# Supplementary note: single and combined mutations in a nanobody against a DUF1737 domain-containing protein

## Starting design

The target was a DUF1737 domain-containing protein from Methylopila, and the sequence used may be only one domain of it. The binder was a nanobody, numbered here sequentially along the chain rather than by an antibody scheme. All structures and binding outcomes below were computed; none was measured in the laboratory.

Target sequence: MKLYRLLTGPDDSAFCKRVSGALSKGWALAGSPSLTYDPVRQTVIAAQAVTKEVPDVEFSDEIKLSDW

Starting nanobody sequence: DVQLVESGGGSVQAGGSLRLSCAASGRIDDDSAMAWFRQAPGKEREFVVAIEWADEVTSYADSVKGRFTISVDNAKDTVYLQMNSLKPEDTAVYYCAAGIGISTRPRVYEYWGLGTQVTVSS

In silico complex, binder last:
């Protein structure tokens, strides 16, 4: 199966650690990151899509993406 | 809506340990972060530590690195703060917070507990 995650969070080093952690688990970057300004929180929110191929496993609604 | 309830505060001598808990009621998104802030009398609320809920990525203030450890229990929707080697400078009201991601800025956190007092005597 092919899995998809859209990682989101404030634009800082913690977000980079999340993306790096996903890469270390075998996730691949899917497209360029997106940035937007949240005026209520007065902070930039980053988003980065990642995908992962997991052969011989069927997708189900019970899959928790952070476990992979 | 999320409600946060802190517990585990108290008085301890310098060098001692305490473990704080923050129980969350309501739904916590996988991309959410939980954080501890603290406020001493006459000072602004300062960042202590945060953890991203799903991937357990952490960020610690320099003043607490190596002494404090944050962890999560997904089954109980609870965040813990193990505080070791406590110093009088750690005396403050400790607040649990929840928000859209890890940040040192209080404004990022939408939900706050009422706080628990930690007192460290020399």
């Amino acid at each position: 199966m092919k899995l998809y995650r859209l990682l989101t969070g404030p634009d800082d080093s913690a977000f980079c650690k999340r993306v790096s952690g996903a890469l270390s688990k075998g996730w691949a970057l899917a497209g360029s990151p997106s940035l937007t300004y949240d005026p209520v929180r007065q902070t930039v929110i980053a988003a980065q899509a990642v995908t992962k191929e997991v052969p011989d496993v069927e997708f189900s609604d019970e899959i928790k993406l952070s476990d992979w | 809506d999320v409600q946060l309830v802190e517990s585990g505060g108290g008085s301890v001598q310098a060098g001692g340990s305490l473990r704080l808990s923050c129980a969350a009621s309501g739904r916590i998104d996988d991309d959410s972060a939980m954080a501890w802030f603290r406020q001493a009398p006459g000072k602004e609320r300062e960042f202590v530590v945060a953890i991203e809920w799903a991937d357990e990525v952490t960020s610690y203030a320099d003043s607490v690195k190596g002494r404090f450890t944050i962890s999560v229990d997904n089954a109980k929707d609870t965040v813990y703060l193990q505080m070791n080697s406590l110093k009088p400078e750690d005396t403050a009201v400790y607040y649990c917070a929840a928000g859209i991601g890890i940040s040192t800025r209080p404004r990022v956190y939408e939900y706050w507990g009422l706080g628990t007092q930690v007192t460290v005597s020399s």

The starting design had no settled predicted placement on the target, so none of its residues could be assigned a contact. The mutations were tried in rounds, each made on the best design so far, called the current lead. At the outset, the current lead was the starting design itself.

## Round 1: D to V at position 31, S to D at position 103

This round changed D31 in CDR1 to valine and S103 in CDR3 to aspartate. The verdict was a predicted destabilization of binding, so the current lead stayed as it was. One mutation removed a negative charge and the other introduced one elsewhere. Neither the old nor the new side chains had a reliable modelled position, so the contacts could not explain the result or divide it between the two.

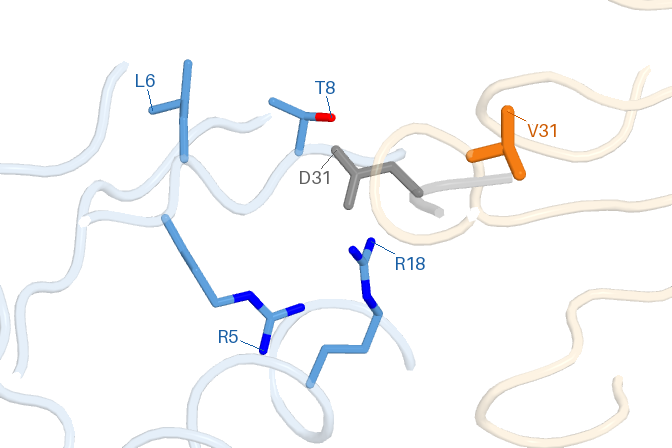
Close-up of D31V near target residues R5, L6, T8 and R18, with the old side chain in gray, the new one in orange and the target's residues in blue. Here and below, any dashes link polar atoms that lie close in one sampled model; the text follows the consensus of the predictions, so the two can differ.

## Round 2: D to Q at position 31, V to P at position 108

Here D31 in CDR1 became glutamine and V108 in CDR3 became proline. Taken together, the pair was predicted to bind less tightly than the current lead, and it was not carried forward. Glutamine is polar but uncharged, while proline restricts the backbone and could have disturbed the CDR3 loop. That remains a guess, since no dependable placement existed before or after.

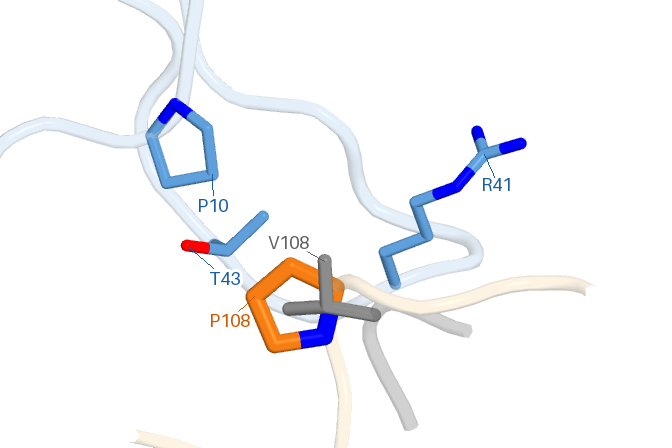
Close-up of V108P near target residues P10, R41 and T43.

## Round 3: D to Y at position 55, I to R at position 102, V to D at position 108

Three positions changed at once: D55 in CDR2 to tyrosine, and I102 and V108 in CDR3 to arginine and aspartate. With these in place, the binder was predicted to bind the target worse, and the lead was kept. Two greasy CDR3 side chains had become charged, which may have made that loop less suited to a nonpolar surface. With no trusted pose on either side of the comparison, the three effects could not be separated.

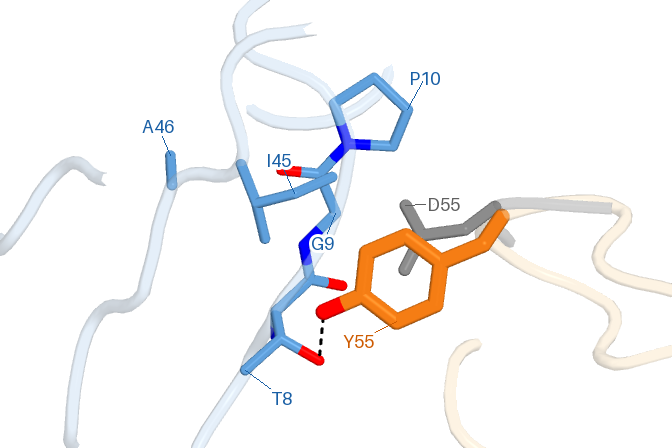
Close-up of D55Y near target residues T8, G9, P10, I45 and A46, with the old binder laid onto the new pose.

## Round 4: E to D at position 52, R to A at position 107, V to I at position 108

E52 in CDR2 was shortened to aspartate, R107 in CDR3 was cut back to alanine, and V108 beside it was enlarged to isoleucine. Predicted binding was reduced, tentatively, and the lead did not change. The arginine lost both its charge and its reach, while the other two mutations kept the character of the side chain and altered only its size. The model still offered no firm arrangement at the interface, so the cause stayed open.

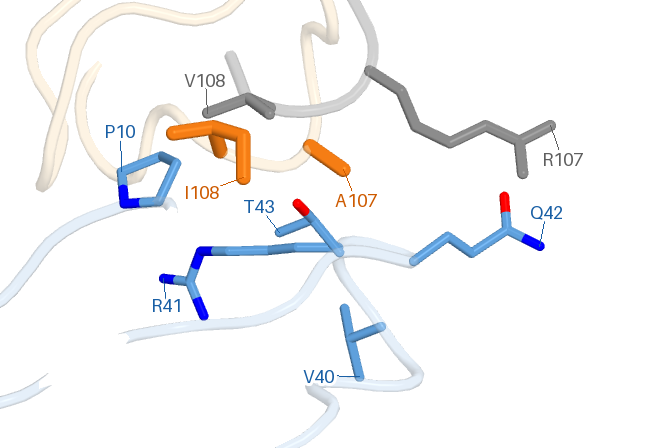
Close-up of V108I and R107A near target residues P10, V40, R41, Q42 and T43.

## Round 5: D to N at position 55

D55 in CDR2 was changed to asparagine, nearly the same size but without the negative charge. Predicted affinity stood below that of the current lead, which was retained. Because this mutation was made alone, the drop belonged to it. The target carries several basic side chains, so losing an acid may have cost some attraction, although no reliable contact was modelled for either residue.

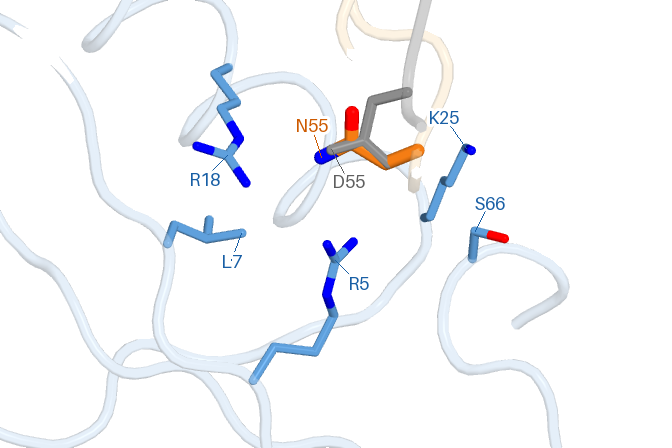
Close-up of D55N near target residues R5, L7, R18, K25 and S66.

## Round 6: E to D at position 110

E110, near the end of CDR3, was replaced by aspartate, which has the same charge on a shorter side chain. The verdict was a predicted stabilization of binding, and the mutation was carried forward in a new current lead. E110 had no dependable contact, whereas D110 was modelled in a salt bridge with the target's R41. Charge alone could not account for the gain, since both residues are acidic; the shorter length probably suited this spot better.

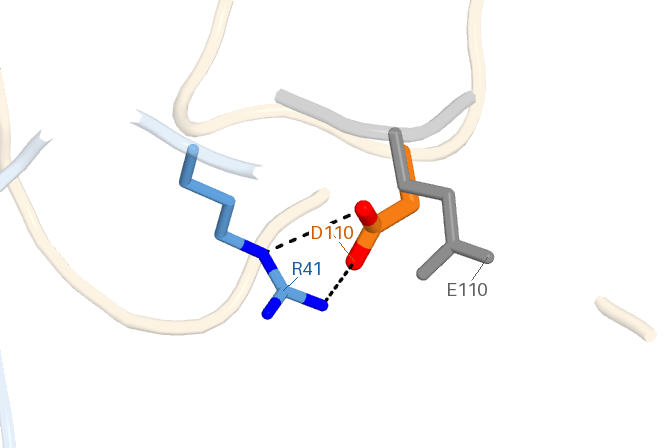
Close-up of E110D near target residue R41.

## Round 7: V to A at position 57, V to L at position 108, D to E at position 110

V57 in CDR2 became alanine, V108 became leucine, and D110 went back to glutamate. Taken together, these mutations were predicted to bind far less tightly than the current lead, which stayed in place. In the lead, V57 had rested against the target's K17 and R18, V108 against T43, and D110 had bridged R41. None of the replacements had a trustworthy contact. Reversing the previous round's mutation probably contributed, but the shares of the other two could not be told apart.

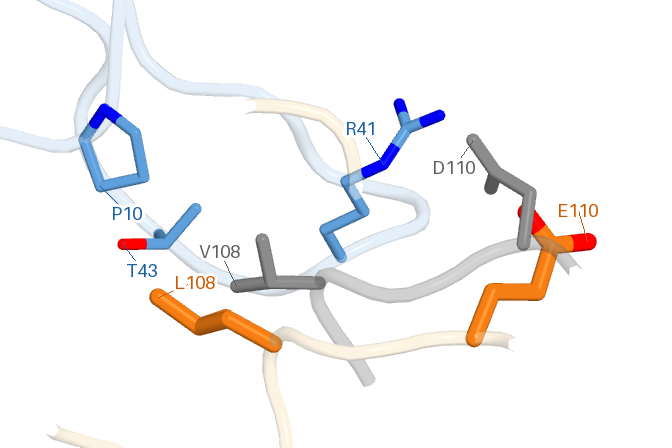
Close-up of V108L and D110E near target residues P10, R41 and T43.

## Round 8: G to Y at position 101, V to L at position 108

Both mutations were in CDR3: G101 to tyrosine and V108 to leucine. With them in place, the binder was predicted to bind much worse, so the lead was kept. G101 had only grazed the target's P10, and V108 had lain against T43; afterwards no convincing placement remained. Both side chains grew, the first one greatly, so crowding is a reasonable inference for the pair, though not for either member alone.

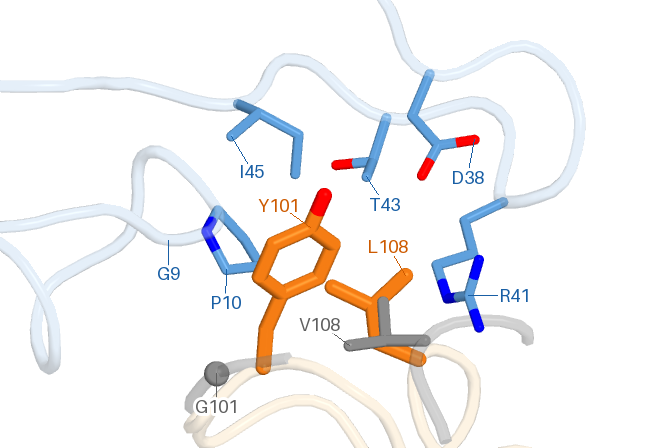
Close-up of G101Y and V108L near target residues G9, P10, D38, R41, T43 and I45.

## Round 9: D to Q at position 30, A to Y at position 54, I to H at position 102

This round touched all three CDRs: D30 to glutamine, A54 to tyrosine and I102 to histidine. Predicted binding was reduced by a wide margin, tentatively, and the lead stood. D30 had made slight contact with the target's K64, and A54 with R5 and S66, while I102 had nestled against A14. All of this was lost along with the settled pose. Together the mutations removed a charge, added bulk and put a polar ring where a greasy side chain had been; any of these may have mattered.

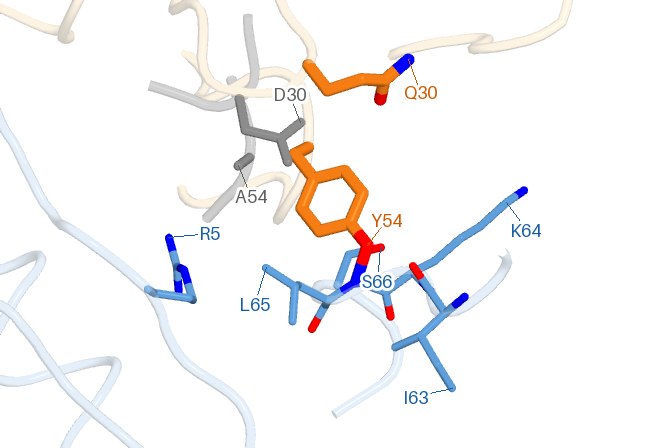
Close-up of A54Y and D30Q near target residues R5, I63, K64, L65 and S66.

## Round 10: D to N at position 31, G to A at position 101

D31 in CDR1 became asparagine and G101 in CDR3 became alanine. Predicted affinity after the pair stood far below that of the current lead, and neither mutation was kept. D31 had formed a salt bridge with the target's R18, which uncharged asparagine cannot do, and G101 had lightly met P10. No reliable contact replaced either one. The lost charge and the added methyl group were both plausible causes, and this round could not choose between them.

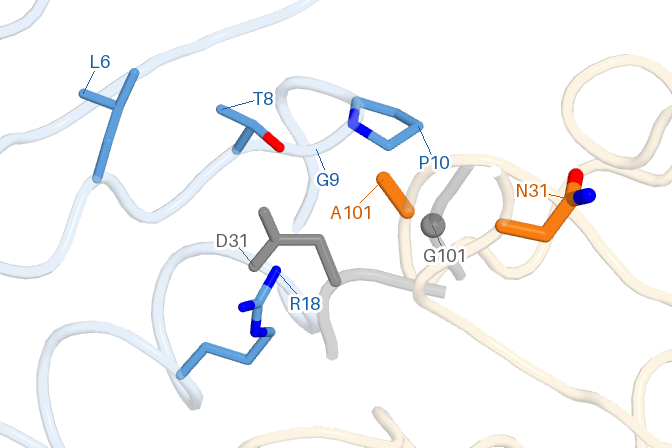
Close-up of G101A and D31N near target residues L6, T8, G9, P10 and R18.

## Round 11: V to M at position 108

V108 in CDR3 was changed to methionine, which is still nonpolar but longer and more flexible. The verdict was a strongly destabilizing predicted effect, and the lead was unchanged. Valine had rested against the target's T43, and methionine had no dependable contact. As a lone mutation, this one could be read directly: being greasy was not enough here, and the compact shape of valine probably mattered.

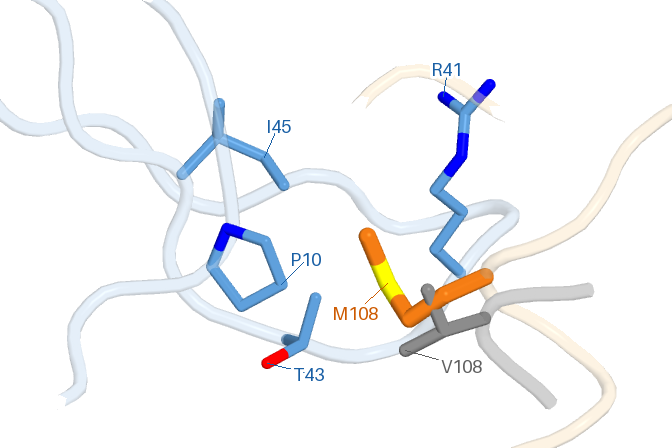
Close-up of V108M near target residues P10, R41, T43 and I45.

## Round 12: D to N at position 110

D110 in CDR3 became asparagine, close to it in size but uncharged. Taken alone, this variant was predicted to bind less tightly than the current lead, and it was set aside. The salt bridge from D110 to the target's R41 disappeared, with no reliable contact in its place. Since size hardly changed, the lost negative charge was the likeliest reason.

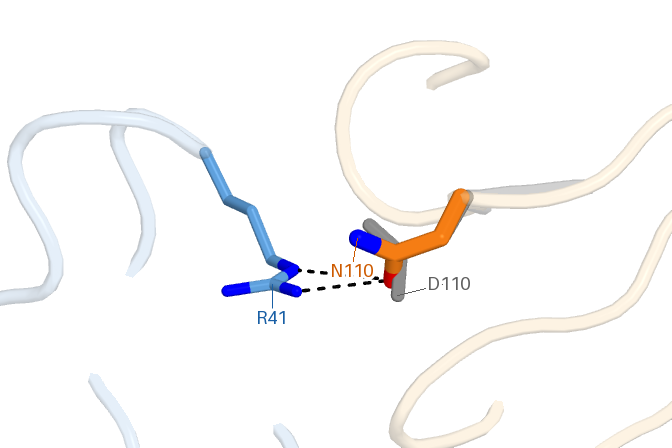
Close-up of D110N near target residue R41.

## Round 13: D to S at position 31, S to A at position 103, R to S at position 107

Here D31 became serine, S103 became alanine and R107 became serine. With all three in place, the binder was predicted to bind much worse, so the lead was retained. D31 had bridged the target's R18, and S103 had brushed P10 and D12. R107 had lain along R41 and Q42 while hydrogen bonding to Q42. Every replacement was smaller or less polar, and the settled pose was gone. Lost contacts were a plausible cause, but not one that could be assigned to a single position.

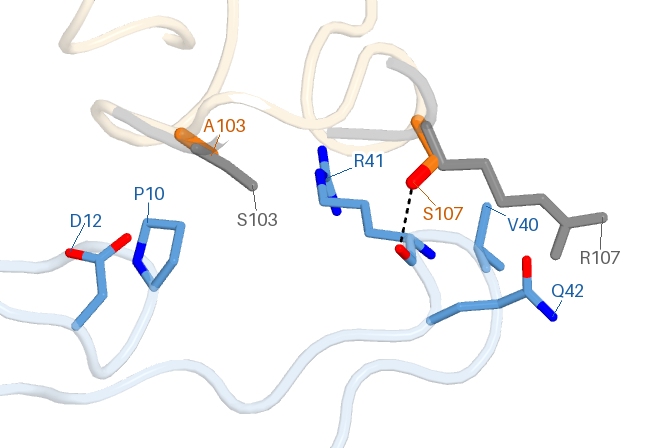
Close-up of R107S and S103A near target residues P10, D12, V40, R41 and Q42.

## Round 14: D to N at position 31, V to I at position 57

D31 in CDR1 became asparagine, and V57 in CDR2 became isoleucine. Predicted binding was improved by a large margin, tentatively, and both mutations were carried forward. D31 had bridged the target's R18. N31 instead hydrogen bonded to the backbone of L6 and T8 and to the residues T8 and R18, and it also lay against T8. I57 kept the contact with K17 and R18 that V57 had made, and the backbone of D30 gained a hydrogen bond to R18. The new polar contacts probably helped, but the two mutations were never tested apart. Asparagine had also been present in the poor pair of round 10, so its benefit may depend on what accompanies it.

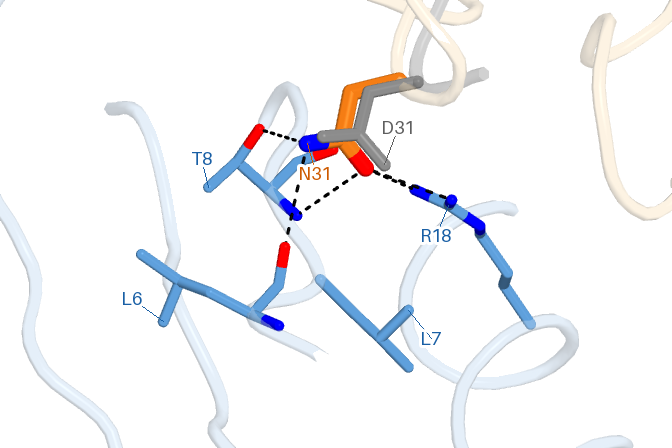
Close-up of D31N near target residues L6, L7, T8 and R18.

## Round 15: I to V at position 100

I100 in CDR3 was trimmed to valine. Predicted affinity stood about level with that of the current lead, so isoleucine was kept. I100 had touched the target's R41 and I45; V100 still lay against R41 but no longer reached I45. The I45 contact therefore seemed to add little by itself, and a slightly smaller nonpolar side chain was tolerated.

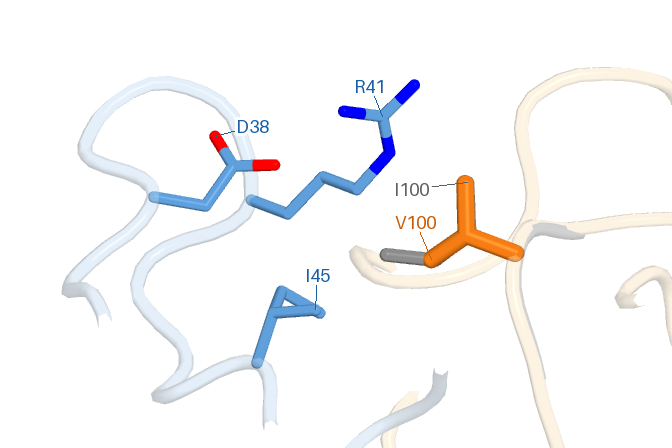
Close-up of I100V near target residues D38, R41 and I45.

## Round 16: D to S at position 30, E to M at position 52, I to V at position 100

D30 became serine, E52 in CDR2 became methionine, and I100 again became valine. The verdict was a predicted destabilization of binding, and the lead was retained. The hydrogen bond from the backbone of D30 to the target's R18 gave way to light contact with R5 and R18. E52 had both lain against R18 and bridged it; M52 kept only the first of these. I100V had been nearly neutral alone, so suspicion fell on the other two, which together removed two negative charges facing a basic area.

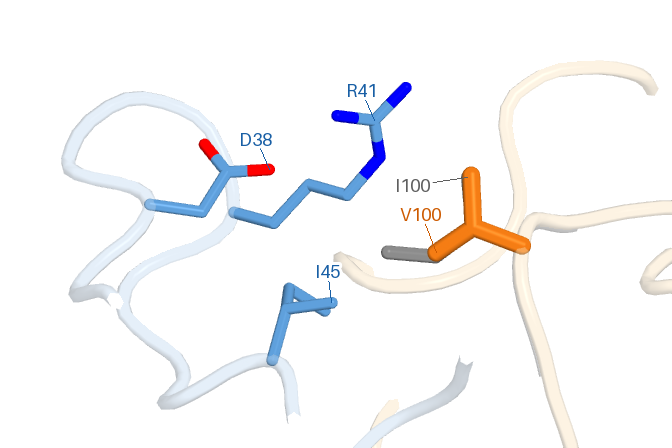
Close-up of I100V near target residues D38, R41 and I45.

## Round 17: M to F at position 34, A to S at position 54, R to L at position 107

M34 in CDR1 became phenylalanine, A54 in CDR2 became serine, and R107 in CDR3 became leucine. Taken together, these mutations were predicted to bind more tightly than the current lead, and all three were carried forward. Position 34 had no lasting contact with the target before or after, and position 54 kept its slight contact with R5, R18 and S66. L107 still lay against R41 and Q42 but lost the hydrogen bond to Q42. Elsewhere, D30 gained salt bridges with R5 and R18. Those bridges may account for the gain, but the contacts did not show which mutation brought them about.

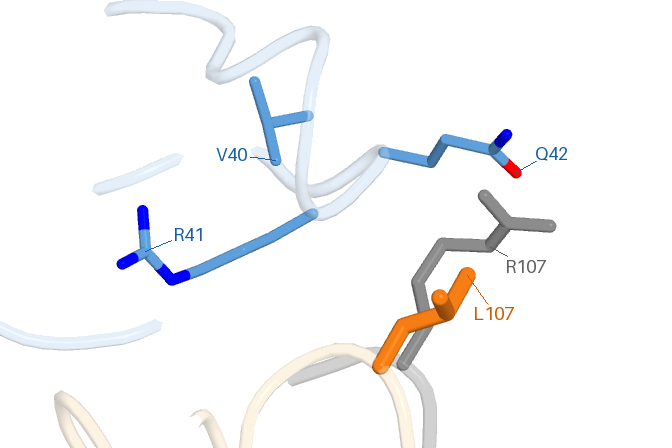
Close-up of R107L near target residues V40, R41 and Q42.

## Round 18: I to H at position 100

I100 in CDR3 was changed to histidine. With this mutation in place, the binder was predicted to bind worse, and the lead was left as it was. I100 had lain against the target's R41 and I45, whereas H100 turned to T8, touching it and forming a hydrogen bond. Nearby, V108 exchanged its contact with P10 for one with T43. Valine had kept the R41 contact without a predicted loss, so a nonpolar side chain against R41 probably suited this position better than a polar ring.

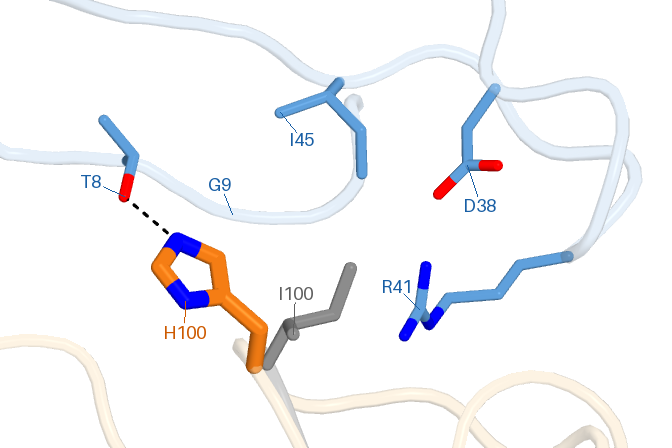
Close-up of I100H near target residues T8, G9, D38, R41 and I45.

## The final design

The best design overall was the lead from round 17. It carried six mutations relative to the start: D31N, M34F, A54S, V57I, R107L and E110D. It was predicted to bind far better than the starting design, with moderate confidence in the modelled interface.

Final nanobody sequence: DVQLVESGGGSVQAGGSLRLSCAASGRIDDNSAFAWFRQAPGKEREFVVAIEWSDEITSYADSVKGRFTISVDNAKDTVYLQMNSLKPEDTAVYYCAAGIGISTRPLVYDYWGLGTQVTVSS

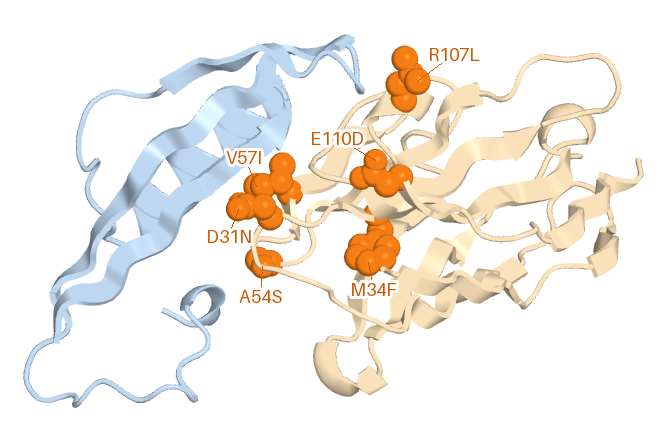
The whole final complex, with the target in pale blue, the binder in pale orange and the side chains that differ from the start as orange spheres.

## What this target wants from a binder

The predictions favored acidic side chains facing the target's basic residues. In the final model, D30 and D55 bridged both R5 and R18, E52 bridged R18, and D110 bridged R41. The evidence was clearest at position 110, where glutamate and asparagine each fared worse than aspartate when that one residue was the only difference: both the charge and the short length appeared to matter. At position 55, losing the charge alone was also unfavorable, though that was seen before any pose had settled. At positions 30 and 52, replacements were tested only in combinations.

At position 31, the predictions favored asparagine, which hydrogen bonded to L6, T8 and R18, but only when paired with isoleucine at position 57. Valine, glutamine and serine at position 31 appeared only in poorer combinations. Isoleucine at position 57 lay against K17 and R18, while alanine there belonged to a poor combination.

In CDR3, the predictions favored compact, nonpolar side chains. Valine at position 108 is the one to keep: methionine was strongly unfavorable alone, and proline, aspartate, isoleucine and leucine all appeared in losing combinations. Position 100 accepted isoleucine or valine, but not histidine. Isoleucine at position 102 sat against A14, and its charged or polar replacements occurred only in poorer combinations. Leucine at position 107 was compatible with the best design, although its own effect was never isolated. R105, which was never varied, hydrogen bonded to the backbone of R41 and Q42 and is worth preserving.

The changes to avoid are therefore removing acids near R5, R18 and R41, and altering the size or polarity of V108. More caution is due with bulk at positions 54 and 101, where tyrosine appeared only in losing combinations.